# Editing a minibinder against a YhcH/YjgK/YiaL family protein

The target is a YhcH/YjgK/YiaL family protein from Paenibacillus.

Target sequence: MAGDIRRFERDKQVYPAAVRRGLEHLFTGRLSALPAGRYELEGERMYALVQEYVTRPAASLSFESHETYVDIQFIVSGEERIGWTMDGGRLNMIEDRLPGEDIRFYEAAAAGCVSELLLGPGQFAVFFPSELHRPCGYIHEESPVRKIVIKIHLEQFR

Starting minibinder: NNDTPDIKEAKARLRSLGIPYDPNPVRGFRKVMRAAKKASGKRKRKLMKIRKIIKRIIAKRQRALQ

A model of the two together, with the target as the first chain:
Amino acid sequence: MAGDIRRFERDKQVYPAAVRRGLEHLFTGRLSALPAGRYELEGERMYALVQEYVTRPAASLSFESHETYVDIQFIVSGEERIGWTMDGGRLNMIEDRLPGEDIRFYEAAAAGCVSELLLGPGQFAVFFPSELHRPCGYIHEESPVRKIVIKIHLEQFR
Amino acid sequence: NNDTPDIKEAKARLRSLGIPYDPNPVRGFRKVMRAAKKASGKRKRKLMKIRKIIKRIIAKRQRALQ
């Protein structure tokens, strides 16, 4: 699902409780000013990754999936293209880092239906386990992006 | 002075254009990108080379933080 943090006060009751708590951390604005790095919010159950990088051509990027954590990917500044597909069984896995890291990578070329999310400042997308996503793509050209990824342990959803 | 080779090169090329080096490489990339869009000819090509160097600096810095 995707949304805009500027609508948080109006929309917050429609989100799952764990997602609402993650979005509340973003809504306060305090994470947005922090240096790039990892920040614990609720121990291992919820943490934030503050990231800064330059977006790349989508064709040069891999799809990824997670097994343990739900992603909220939130754009602080800049813009990003994120590919999305449920067709993970049709993409060849090229790397599996489980259980040490909660991530698998899949071939760069799309092998089926791929949707594209185009996100700007204040906008976010939520990716559940088994949803394949291809982040870090540019929309118009290679450009800087500042992004926060909230990682929510799947147990927080019961 | 512990500048990496890429940082030394970016500083030198920016100095030749009269542009100060930004210690925050993401901010520096943005400034160079904006300058390149307003430029033409040889100045644009020089700025585009600097942009590539700063992109490498950002990528290495991000990798070190992971």

All structures and effects on binding described here are computed estimates, not measurements.

## Step 1. F to R at position 29

Introduced into the parent sequence, at this point the starting minibinder, F to R at position 29 produces a predicted loss in binding. F29, on binder helix 2, packs against target V54 and P144, whereas the variant cannot be placed reliably. A charged side chain probably suits this nonpolar patch poorly, and F29 stays.

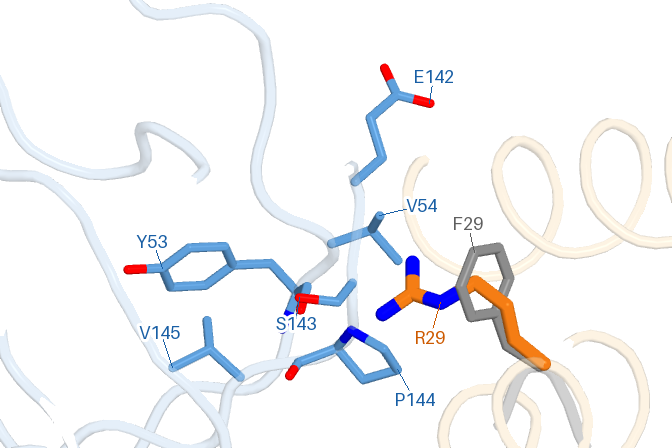
F to R at position 29, overlaid on the parent's pose near target V54 and P144, with the old side chain gray, the new one orange and target residues blue. In every panel, a dashed line is a polar contact in that particular model; the text goes by what most predictions agree on, which may be fewer bonds.

## Step 2. R to F at position 30

With R to F at position 30, predicted affinity roughly matches that of the parent sequence. R30, also on helix 2, rests against target P144. A ring might do likewise, but the variant's placement is too uncertain to tell. The edit is not adopted.

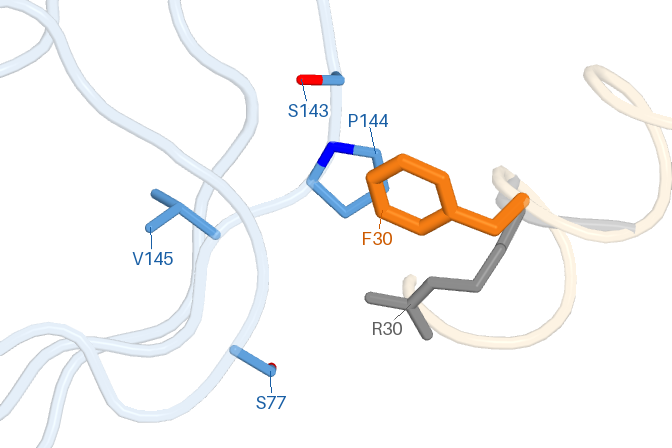
R to F at position 30, overlaid on the parent's pose near target S77 and P144.

## Step 3. R to V at position 30

The predicted effect of R to V at position 30 on binding is neutral. Valine keeps the contact with target P144, suggesting that charge is dispensable here. The binder shifts, however: its V26 reaches target Y53 while its F29 leaves P144. These changes may offset each other, and R30 remains.

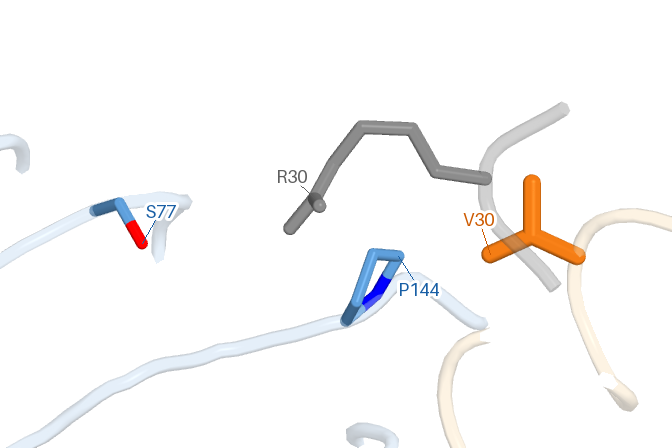
R to V at position 30, beside target S77 and P144.

## Step 4. R to N at position 30

Grafting R to N at position 30 onto the parent sequence loosens its predicted grip. No dependable binding arrangement emerges. Arginine's long stem, phenylalanine and valine all offer nonpolar surface, which short, polar asparagine may be unable to supply to target P144. The edit is dropped.

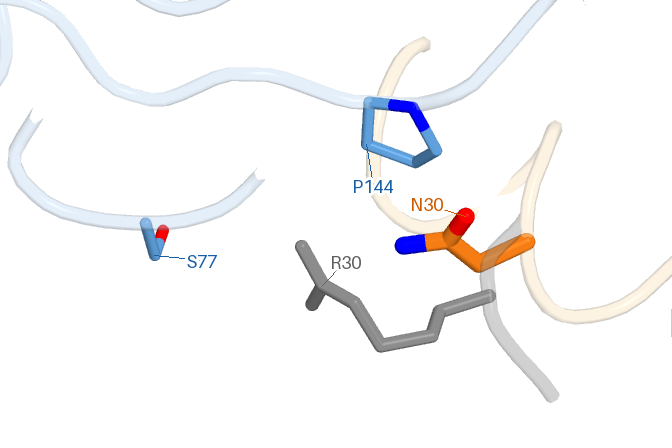
R to N at position 30, beside target S77 and P144.

## Step 5. L to I at position 65

For L to I at position 65, predicted binding is essentially unchanged. Both isomers lie against target loop residue A36 from the end of binder helix 3, so this small hydrophobic contact seems indifferent to their branching. L65 is retained.

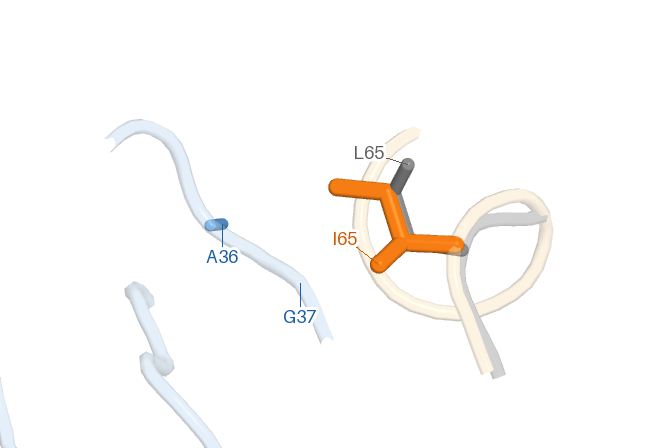
L to I at position 65, beside target A36 and G37.

## Step 6. M to Q at position 33

When M is changed to Q at position 33, predicted affinity climbs. M33, on helix 2, lies against target S143. Glutamine instead forms a hydrogen bond to the backbone of target E142, and binder Q62 gains contact with target Q51. An amide of similar reach probably suits this polar loop better than methionine does. The variant becomes the parent sequence.

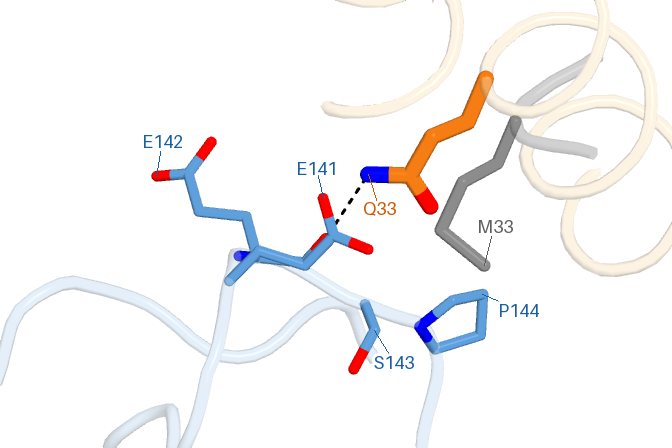
M to Q at position 33, beside target E141, E142 and S143.

## Step 7. R to N at position 30, alongside Q33

Introduced into the new parent sequence, R to N at position 30 again lowers predicted binding. As in step 4, the model finds no convincing placement once arginine's contact with target P144 is given up. Q33 apparently cannot compensate, and R30 stays.

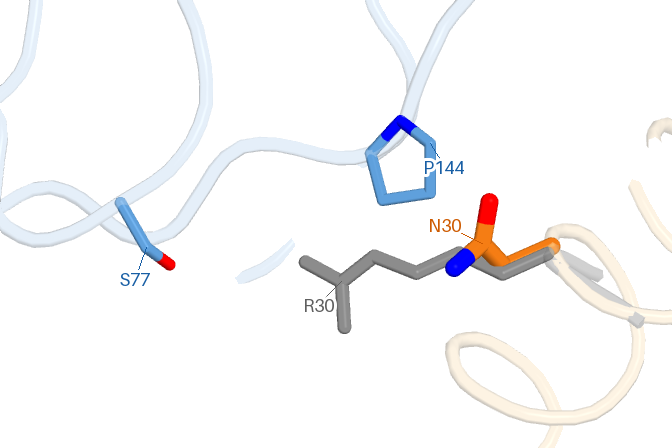
R to N at position 30, shown with target S77 and P144.

## Step 8. F to L at position 29

With F to L at position 29, predicted affinity falls far below that of the parent sequence. Leucine is hydrophobic too, yet the binder no longer settles clearly on the target. Spanning target V54 and P144 may require the size and flat face of the ring. The edit is discarded.

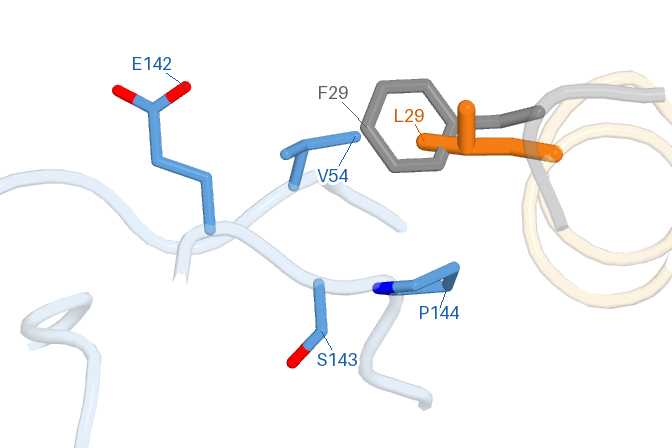
F to L at position 29, beside target V54 and P144.

## Step 9. F to E at position 29

The predicted effect of F to E at position 29 is strongly unfavorable, and the variant's position on the target is unresolved. Glutamate removes the ring from target V54 and P144 and could bring negative charge near E142. Since arginine and leucine also fare poorly, losing the ring is the likeliest common cause. F29 is kept.

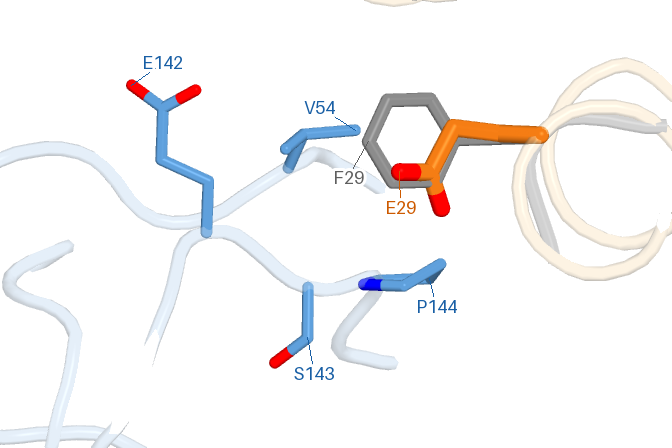
F to E at position 29, overlaid on the parent's pose near target V54, E142 and P144.

## Step 10. K to D at position 55

Grafting K to D at position 55 onto the parent sequence improves its predicted grip. K55, on helix 3, contacts target V54 and forms a salt bridge with E142. Aspartate still touches V54 but pairs with target R56, while binder Q33 gains a hydrogen bond to target E141. These gains apparently outweigh having a like charge near E142. D55 is carried forward.

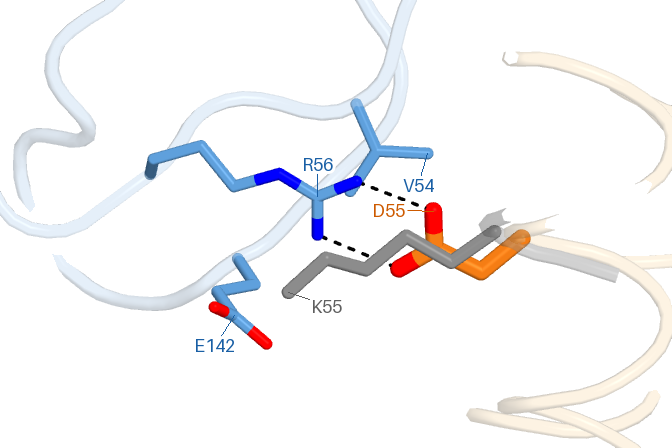
K to D at position 55, beside target V54, R56 and E142.

## Step 11. V to L at position 26

For V to L at position 26, predicted binding improves greatly. Both residues pack from helix 2 against target E52 and P144, but leucine reaches farther and may fill the space better. Binder R30 also gains a hydrogen bond to the P144 backbone, and Q33 now rests against target E141, suggesting a better seated helix. L26 joins the parent sequence.

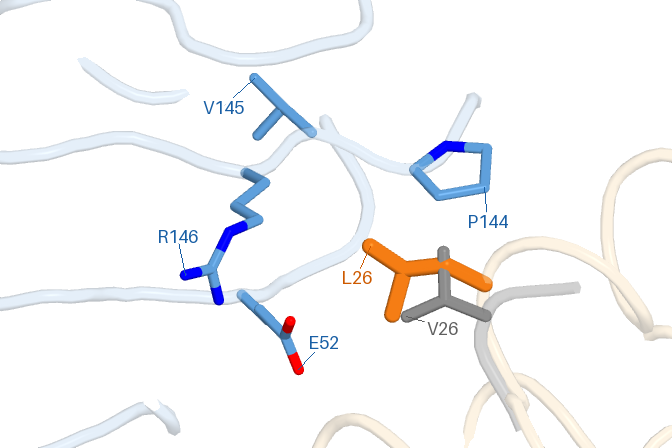
V to L at position 26, beside target E52, P144 and R146.

## Step 12. L to R at position 26

When L is changed to R at position 26, predicted affinity drops sharply. Although arginine could in principle pair with target E52, no trustworthy complex is obtained. The site probably needs compact nonpolar packing against target P144, and nearby R146 may repel a positive charge. L26 stays.

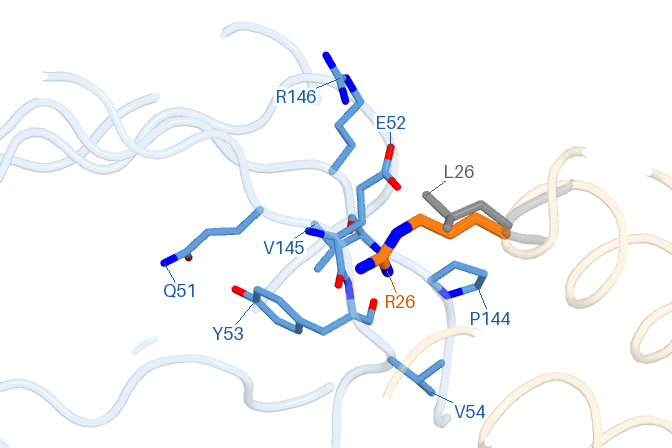
L to R at position 26, overlaid on the parent's pose near target E52, P144 and R146.

## Step 13. D to E at position 55

Introduced into the parent sequence, D to E at position 55 produces a large predicted loss in binding. Glutamate keeps aspartate's contact with target V54, its salt bridge with R56 and its proximity to E142, so these do not explain the result. Binder I58 does lose contact with V54, perhaps because the longer acid disturbs how helix 3 sits. D55 is retained.

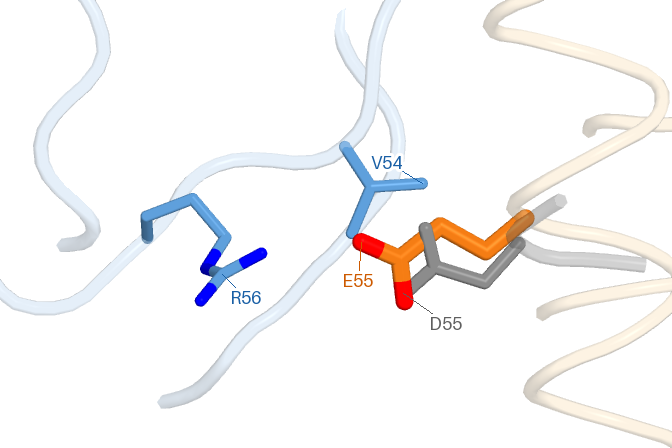
D to E at position 55, beside target V54 and R56.

## Step 14. Q to Y at position 62

With Q to Y at position 62, predicted affinity rises above that of the parent sequence. Q62, on helix 3, touches target Q51 and forms a hydrogen bond to the E52 backbone. Tyrosine gives up that bond but packs against both Q51 and Y53. Broad aromatic contact with this strand seems to be worth more, and Y62 is carried forward.

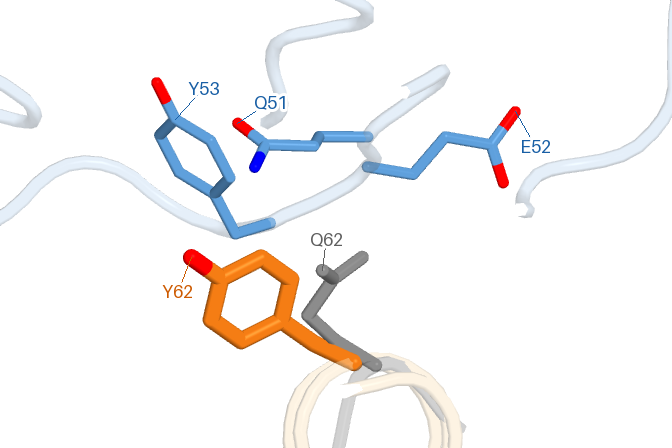
Q to Y at position 62, beside target Q51, E52 and Y53.

## Step 15. L to D at position 65

The predicted effect of L to D at position 65 is unfavorable. Leucine rests on target A36, which aspartate only grazes. Given that isoleucine is tolerated, the alanine's methyl group probably favors a nonpolar partner with enough reach. The edit is set aside.

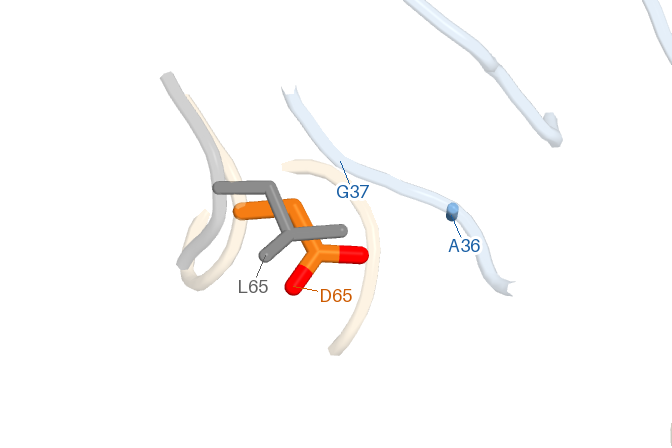
L to D at position 65, beside target A36 and G37.

## Step 16. I to D at position 58

Grafting I to D at position 58 onto the parent sequence greatly loosens its predicted grip. I58, on helix 3, packs against target Y53 and V54, whereas the variant has no well-defined placement. Aspartate probably sacrifices hydrophobic contact and would be costly to bury there. I58 remains.

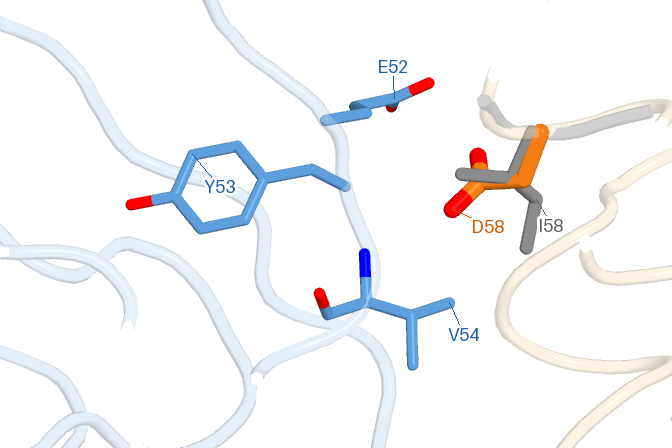
I to D at position 58, overlaid on the parent's pose near target Y53 and V54.

## The resulting design

The best design comes from step 14 and combines L26, Q33, D55 and Y62. It is predicted to bind far better than the starting minibinder, with a confidently modelled interface.

Final sequence: NNDTPDIKEAKARLRSLGIPYDPNPLRGFRKVQRAAKKASGKRKRKLMKIRKIIDRIIAKRYRALQ

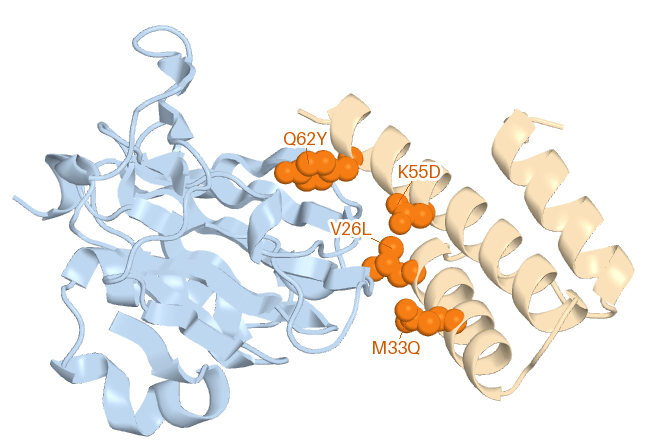
The whole final complex, with the target pale blue, the binder pale orange and side chains that differ from the start as orange spheres.

## What this target wants from a binder

The predictions favor hydrophobic packing on the target's strands. On binder helix 2, that means leucine at position 26 against target E52 and P144, and phenylalanine at 29 against V54 and P144. On helix 3, it means isoleucine at 58 against Y53 and V54, and tyrosine at 62 against Q51 and Y53. Positions 30 and 65, facing target P144 and A36, are more permissive but appear to need some nonpolar surface. Arginine at 30 also forms a backbone hydrogen bond in the final model.

At the charged loops, the predictions favor polar partners: glutamine at binder position 33 for hydrogen bonds to target E141 and the E142 backbone, and aspartate at 55 to pair with R56. Binder K37 and R51 form modelled salt bridges with target E141 and E142, respectively, although neither is tested by an edit.

The predictions argue against the charged replacements tried at binder positions 26, 29, 58 and 65, and against asparagine at 30. Even conservative edits call for care: leucine at 29 and glutamate at 55 both sharply reduce predicted binding, suggesting that shape and length matter as well as chemical class.